# Fitting a nanobody to an acidic surface with hydrophobic patches

The site on this HicB family protein from Desulforhabdus posed a chemical problem: carboxylates lay among aromatic and aliphatic side chains. Covering a hydrophobic patch is generally favorable, but taking water from a neighboring carboxylate is costly unless the binder supplies a hydrogen bond donor or a positive charge.

Target sequence: MFALYQPDGGIFGVGETIEAARADAAEWLDGGLDEANRAEISSPDRHDTGNKLYIRECTERLAAAIRKEAGTVVFDINDKGMLDLVEVID

Starting nanobody: EVQLQASGGGLVQAGGSLRLSCAASGRTDGIDVMAWFRQAPGKEREFVTAIKWSSGRTSYTDSVKGRFTISRDNAKNTVYLEMNSLKPEDTAVYYCATYVPDEDYPKDRNFNKRYWGQGTQVTVSS

Co-folded model of the target and the binder:
């Protein structure tokens, strides 16, 4: 799974491919697919910072929590360099 | 723009207690969640606890359950972290964070912006 996100913001889209994550995020971003296409592809060793948009591999449980929209999702990068679910605060 | 002021850190012996405070100011209407994170030397920053502002519902990472308590004072826009039975492993810089609706992406309440306070050092001696 892949997530398009801001480190200190939201997760705007998730998908099984980078392109699927961009397409999912395009429904939520004000700039649509053009904005989603500017998201920078990250890697396991990279430190993502600031208000920029990134795409990073994520766990399936994080993607499921995002699709469920049950509350505030706290996420972080795990020891494998993937975005993972830490907690849902509802 | 939300500003966070954290305080109450210090040096304490193992088994001791400390109380941290974090006061929010600025645009504080719409705070969704307030949280504490910590970063030990040489480690990544990690989630400690959070409180849902509207309900008072709390969540804790496993390593602090039963020892730490988060609470809020809605009138003062302040959260507290009561830390009991402190261990040397709790030594870290503690950061307060707040989650507020993101004005740039205002489609629903799941798109929050996270703001950080300055850290406060907690040192637990053995």
């Amino acid at each position: 799974m892949f997530a398009l996100y801001q480190p200190d913001g939201g997760i705007f889209g998730v998908g099984e491919t980078i392109e699927a994550a961009r397409a999912d995020a395009a429904e939520w971003l004000d700039g649509g697919l053009d904005e989603a296409n500017r998201a920078e592809i990250s890697s396991p060793d990279r430190h993502d910072t600031g208000n920029k948009l990134y795409i990073r591999e994520c766990t399936e449980r994080l993607a499921a929590a995002i699709r469920k929209e049950a509350g505030t999702v706290v996420f972080d990068i795990n020891d494998k360099g993937m975005l993972d679910l830490v907690e849902v605060i509802d | 723009e939300v500003q966070l002021q954290a305080s109450g850190g210090g040096l304490v012996q193992a088994g001791g207690s400390l109380r941290l405070s974090c006061a929010a100011s600025g645009r504080t209407d719409g705070i969704d969640v307030m949280a504490w994170f910590r970063q030990a030397p040489g480690k990544e920053r990690e989630f400690v606890t959070a409180i849902k502002w509207s309900s008072g519902r709390t969540s804790y990472t496993d390593s602090v359950k039963g020892r730490f308590t988060i609470s809020r004072d809605n009138a003062k826009n302040t959260v507290y972290l009561e830390m009991n039975s402190l261990k040397p492993e709790d030594t870290a810089v503690y950061y307060c964070a707040t989650y507020v609706p993101d004005e740039d992406y205002p489609k629903d309440r799941n798109f929050n912006k996270r703001y950080w306070g300055q850290g406060t050092q907690v040192t637990v001696s053995s």

All structures and binding effects here were computed rather than measured, and may be mistaken. Residues are numbered sequentially along each chain, without an antibody numbering scheme. Each mutant was made from the baseline, the best nanobody so far, and its substitutions were carried forward only if it became the new baseline.

## 1. Positions 102 and 105

The substitutions were D to E at position 102 and Y to L at position 105, both in CDR3. D102 had grazed target Q6, while Y105 had rested against target F12 and L29 and hydrogen-bonded to target E35.

The pair probably impaired binding and was dropped. E102 made no lasting contact, and L105 kept only target F12. Leucine lacks tyrosine's reach and hydroxyl, a loss that new contacts from binder D108 and R109 apparently did not offset.

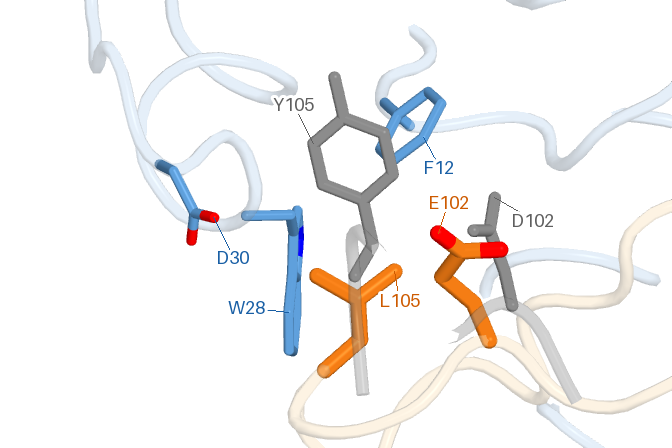
Y to L at position 105 and D to E at position 102 near target F12, W28 and D30, with the old binder laid onto the new pose (old side chains gray, new ones orange, target residues blue). Each close-up shows one of several predicted models, with close polar atoms joined by dashes; some don't hold up in repeat predictions, and the text doesn't count them.

## 2. Positions 33 and 110

This mutant combined V to L at position 33, in CDR1, with N to I at position 110, in CDR3. V33 had lain against target T72 and I89, and N110 had brushed target G71 and T72.

The mutant was expected to bind more tightly and became the baseline. L33 kept the same partners, and I110 had no stable one. Binder K52 gained a hydrogen bond to target T72, while binder F37, F47 and A50 lost some packing. The longer leucine may have fitted better, but the contacts did not clearly explain the gain.

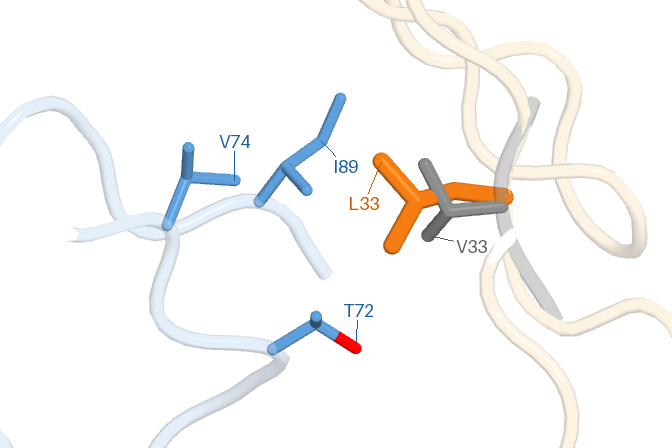
V to L at position 33, with target T72, V74 and I89.

## 3. Positions 59 and 112

Next came S to Y at position 59, in CDR2, and N to H at position 112, in CDR3. S59 had touched target E87 and I89, hydrogen-bonding to the former. N112 had shared a backbone hydrogen bond with target G10.

The prediction was improved binding, and this mutant became the baseline. Y59 kept the packing and traded the old hydrogen bond for bonds to the backbone and side chain of target D90. H112 gave up the backbone bond and settled against target T72, which lost its bond to binder K52. Tyrosine's longer reach plausibly helped, although either substitution could have contributed.

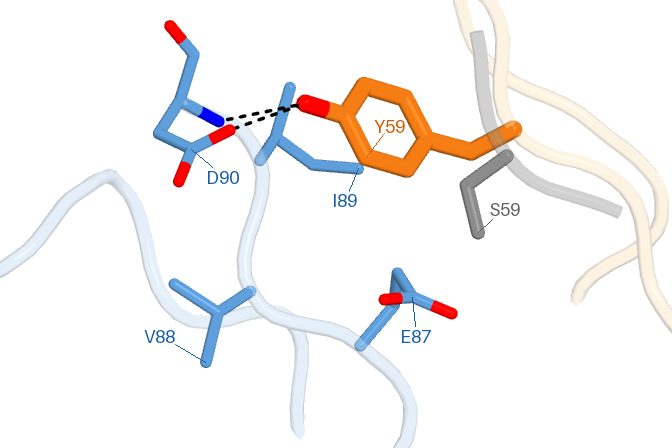
S to Y at position 59, with target E87, V88, I89 and D90.

## 4. Positions 107 and 112

CDR3 received K to G at position 107 and H to G at position 112. K107 had leaned on target W28, and H112 on target T72.

These substitutions probably impaired binding severely, so the baseline stood. No reliable pose emerged from which to read contacts. The glycines removed both side chains and may also have made the loop more flexible, raising the cost of ordering it.

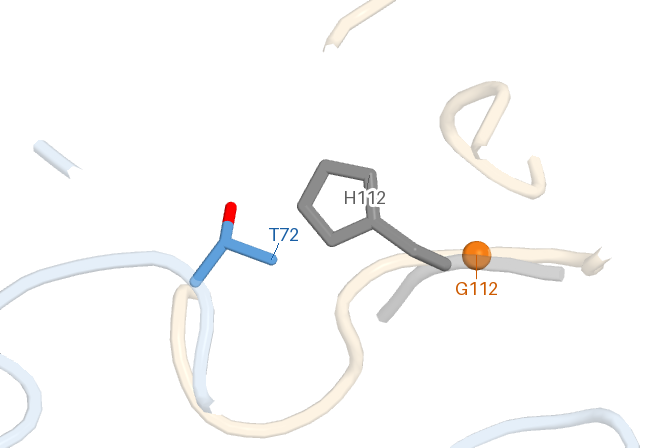
H to G at position 112, with target T72.

## 5. Positions 59 and 111

Here Y to W at position 59 accompanied F to Q at position 111, in CDR3. Y59 had contacted target E87, I89 and D90, while F111 had nestled against target F12 and W28.

The mutant was expected to bind far less tightly than the baseline. W59 kept the packing but lost the hydrogen bonds to target D90. Q111 still touched target F12 and bonded to the backbone of target I11, but left target W28. Losing the hydroxyl, the aromatic packing or both likely outweighed the contacts gained elsewhere.

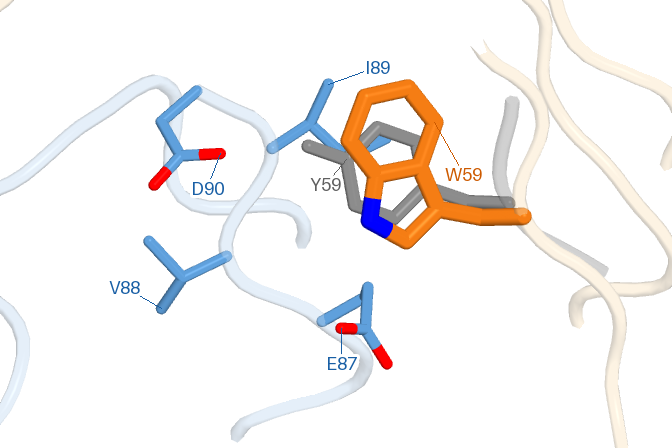
Y to W at position 59, with target E87, V88, I89 and D90.

## 6. Positions 55 and 107

This mutant carried S to F at position 55, in CDR2, and K to L at position 107. S55 had lacked a regular partner, whereas K107 had lain against target W28.

The prediction was greatly weakened binding relative to the baseline. F55 only skimmed target D90, and L107 held no lasting contact. Binder P106 and D108 now met target W28, and binder Y105 lost its bond to target E35, suggesting an unfavorable shift of CDR3.

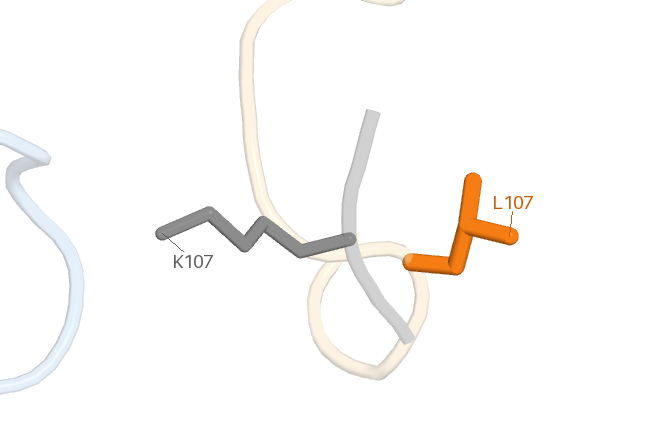
K to L at position 107, with the old binder laid onto the new pose and no target residue close enough to draw.

## 7. Positions 104 and 113

The substitutions were D to E at position 104 and K to Y at position 113, both in CDR3. D104 had made only glancing contact with target D30, as had K113 with target D8, G9 and N51.

The pair probably impaired binding greatly and was discarded. The mutant could not be placed with confidence, and such faint old contacts did not explain why. Removing a positive charge near an acidic surface was one possible cause.

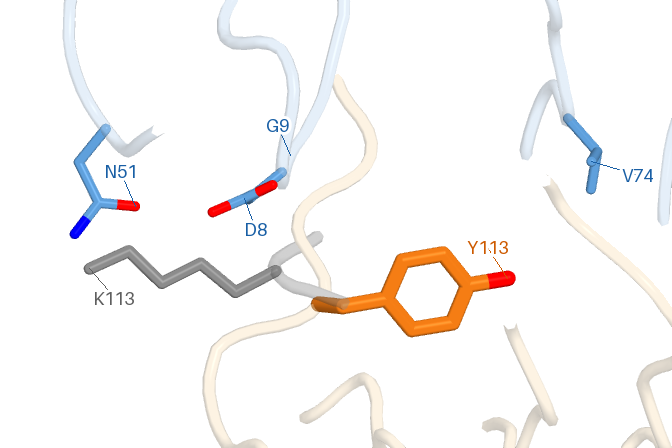
K to Y at position 113, with target D8, G9, N51 and V74.

## 8. Positions 57 and 111

R to I at position 57, in CDR2, was paired with F to V at position 111. R57 had formed a salt bridge with target D90, and F111 had touched the rings of target F12 and W28.

This mutant was expected to bind much more weakly than the baseline. Its pose was uncertain, but isoleucine cannot form a salt bridge, and valine was perhaps too short to span both rings.

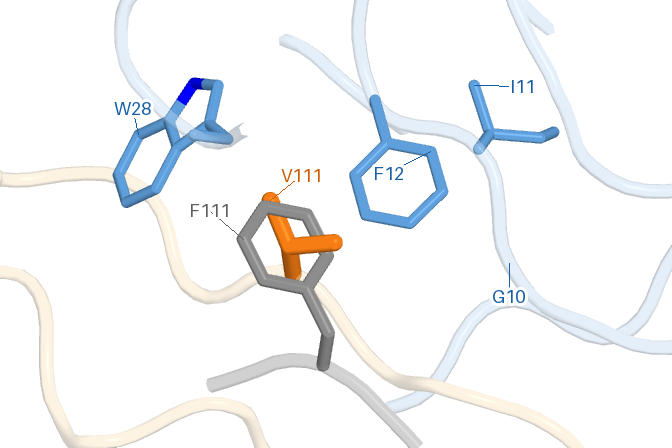
F to V at position 111, with target G10, I11, F12 and W28.

## 9. Positions 30 and 112

This mutant joined G to S at position 30, in CDR1, with H to G at position 112. G30 had made no persistent contact, while H112 had rested on target T72.

The computed outcome was much weaker binding than the baseline. S30 also found no partner. G112 lost target T72 and recovered the backbone bond to target G10, while binder R109 gained contacts. Losing histidine's packing and loosening the loop seemed the likelier cause, though serine could have altered the shape of CDR1.

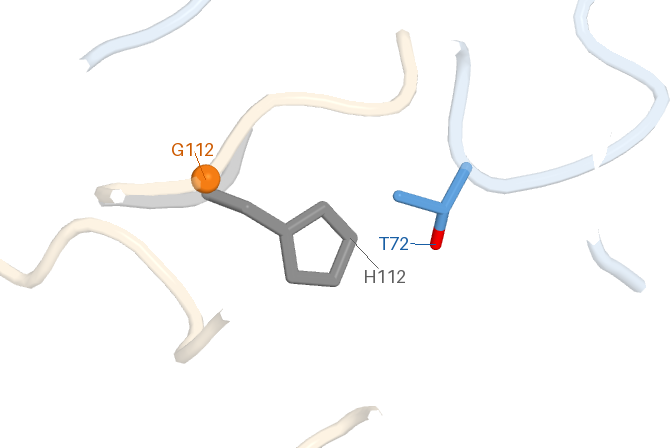
H to G at position 112, beside target T72.

## 10. Positions 59 and 109

Y to L at position 59 came with R to K at position 109, in CDR3. Y59 had hydrogen-bonded to target D90, while R109 had touched target W28 and formed a salt bridge with target E69.

Together they probably impaired binding severely, and neither was kept. K109 preserved both partners and the salt bridge. L59 still covered target E87 and I89 but could not bond to target D90, and binder L33 lost target I89. The missing hydroxyl was therefore the stronger suspect.

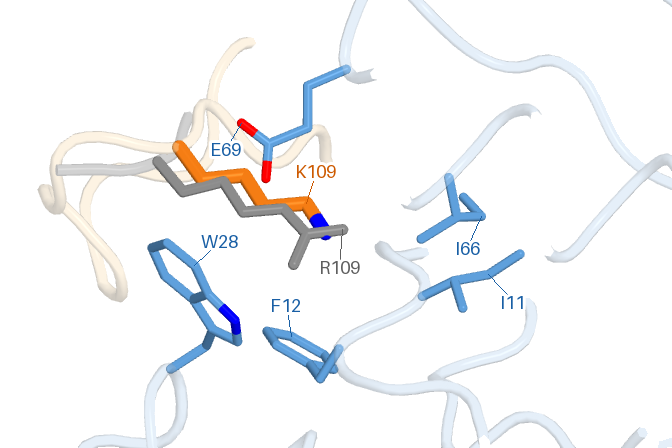
R to K at position 109, with target I11, F12, W28, I66 and E69.

## 11. Positions 57 and 113

The substitutions were R to Y at position 57 and K to R at position 113. R57 had paired with target D90, and K113 had lightly touched target D8, G9 and N51.

The mutant was expected to bind less tightly than the baseline. Y57 had no stable partner, whereas R113 retained lysine's charge and faint contacts. The lost salt bridge offered the simplest explanation.

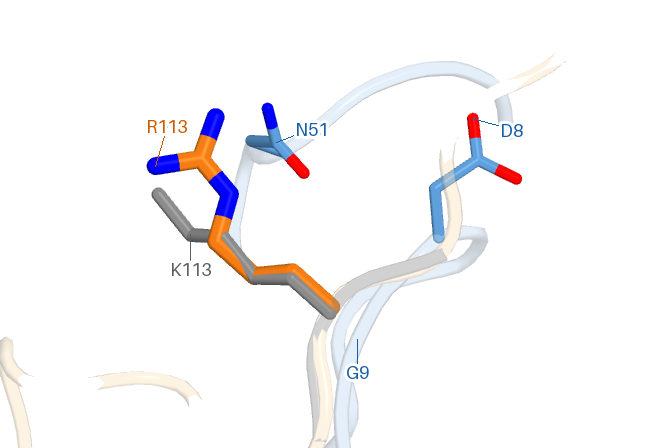
K to R at position 113, with target D8, G9 and N51.

## 12. Positions 33 and 114

This mutant combined L to I at position 33 with R to Q at position 114, in CDR3. L33 had covered target T72 and I89. R114 had bonded to the backbones of target P7 and D8, also lying against the latter in a salt bridge.

Predicted binding fell far below the baseline. I33 kept its partners. Q114 stayed against target D8 and bonded to the backbone of target G9, but lost the salt bridge and the bond to target P7. Binder D32, Y105 and W116 also lost hydrogen bonds, so arginine may have helped position the wider interface.

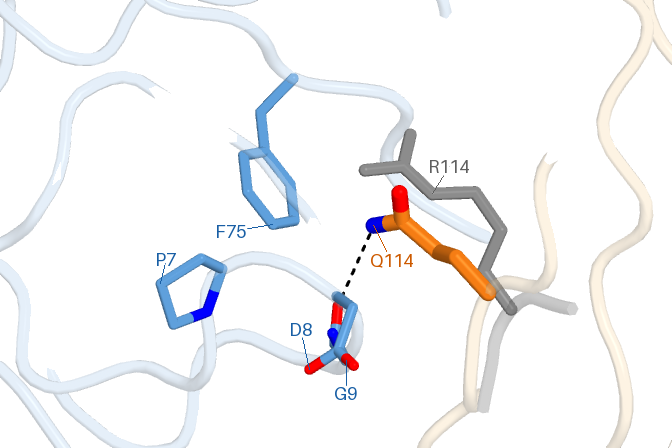
R to Q at position 114, with target P7, D8, G9 and F75.

## 13. Positions 50 and 111

A to M at position 50, in CDR2, accompanied F to Y at position 111. A50 had just reached target I89, and F111 had pressed against target F12 and W28.

The pair probably caused a large loss of binding and was dropped. No trustworthy pose was obtained. Both substitutions added bulk, so crowding was a possible reason.

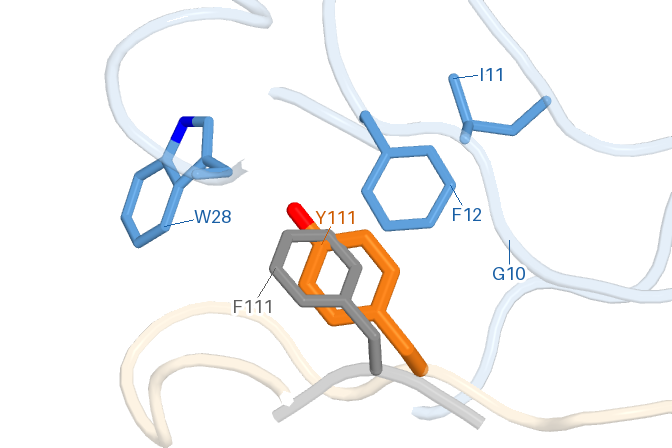
F to Y at position 111, with target G10, I11, F12 and W28.

## 14. Positions 59 and 109

This mutant carried Y to I at position 59 and R to I at position 109. Besides their packing, Y59 had hydrogen-bonded to target D90 and R109 had formed an ion pair with target E69.

It was expected to bind far less tightly than the baseline. I59 lay against target E87 and I89, and I109 against target W28 and E69, but the polar bonds were gone. Binder L33 and K52 also lost packing. Hydrocarbon was presumably a poor replacement for donors beside these carboxylates.

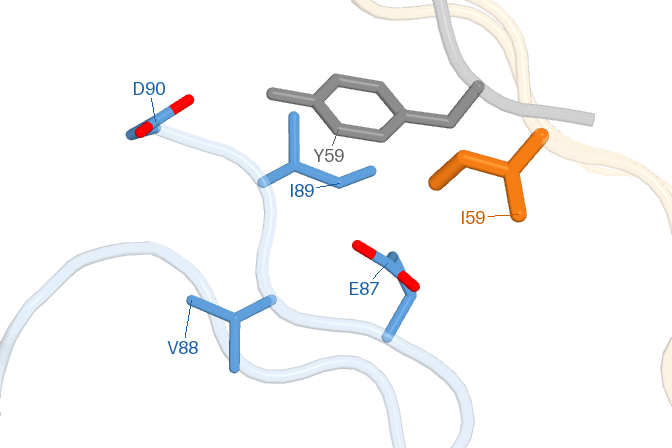
Y to I at position 59, with target E87, V88, I89 and D90.

## 15. Positions 59 and 99

Y to W at position 59 was combined with Y to D at position 99, in CDR3. Y59 had engaged target E87, I89 and D90, and Y99 had leaned on target T72.

The prediction was sharply weakened binding relative to the baseline, with no dependable pose. Tryptophan removed the hydroxyl, while aspartate replaced a ring with a charge that this acidic surface may have repelled.

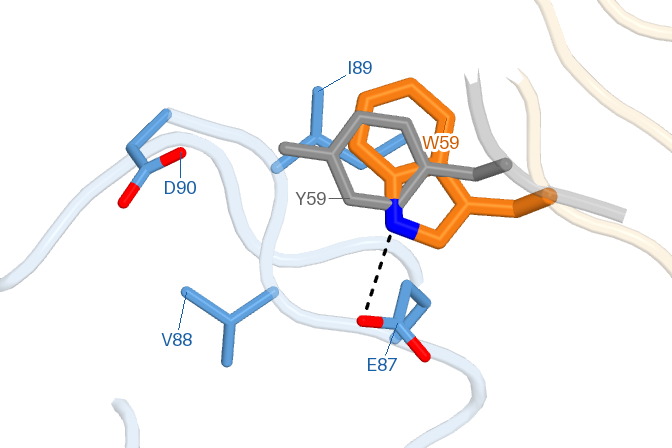
Y to W at position 59, beside target E87, V88, I89 and D90.

## 16. Positions 111 and 114

The substitutions were F to Y at position 111 and R to V at position 114. F111 had touched target F12 and W28, and R114 had held target P7 and D8.

They probably impaired binding greatly, and the baseline stood. Y111 kept both aromatic partners and added contacts, including a bond to the backbone of target F12. V114 remained against target D8 but lost the salt bridge and the bond to target P7, as glutamine had. That shared loss suggested a need for arginine, although a cost from tyrosine could not be excluded.

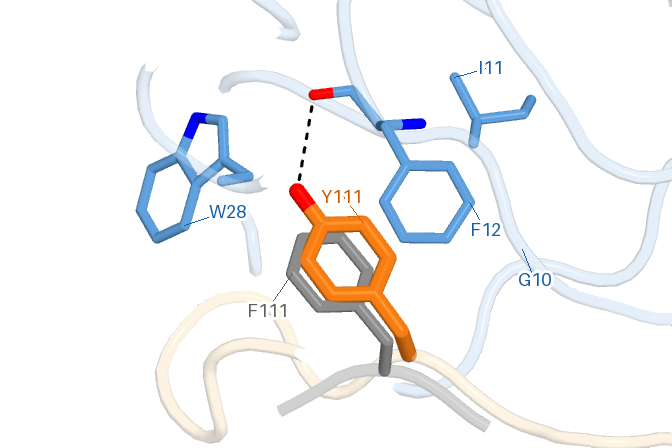
F to Y at position 111, beside target G10, I11, F12 and W28.

## The resulting design and what the target wants

The best design by prediction was mutant 3. It carried V to L at position 33, S to Y at position 59, N to I at position 110 and N to H at position 112, and its interface was modelled with confidence.

Final sequence: EVQLQASGGGLVQAGGSLRLSCAASGRTDGIDLMAWFRQAPGKEREFVTAIKWSSGRTYYTDSVKGRFTISRDNAKNTVYLEMNSLKPEDTAVYYCATYVPDEDYPKDRIFHKRYWGQGTQVTVSS

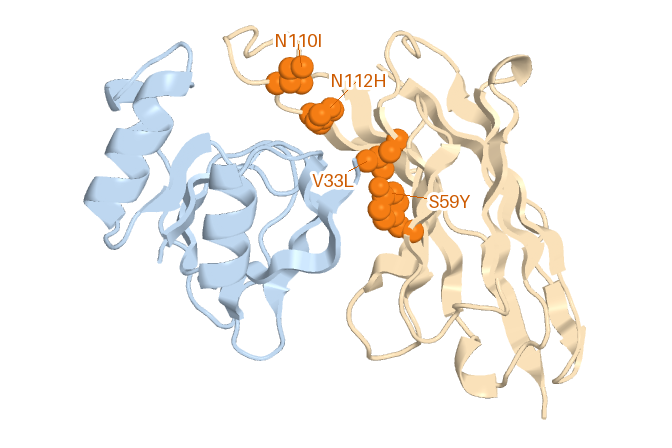
The whole final complex, with the target pale blue, the binder pale orange and the side chains that differ from the start as orange spheres.

Because substitutions came in pairs, preferences at single positions remained inferences. The predictions favored giving the target's carboxylates polar partners: binder R57, R109 and R114 for target D90, E69 and D8 respectively, and the hydroxyls of binder Y59 and Y105 for target D90 and E35.

For packing, they favored an aromatic F111 against target F12 and W28, with the binder's long K107 alongside. Binder L33 supplied an aliphatic contact to target T72 and I89, and the rings of binder Y99 and H112 also met target T72. In the unvaried framework, F37, F47 and W116 contacted target V74, V86 and D8 respectively.

The predictions disfavored mutants that removed those arginines, replaced Y59 with a side chain offering only packing, changed F111, or put glycine at position 112. The favored binder covered the hydrophobic patches while keeping donors and positive charges within reach of the acids beside them.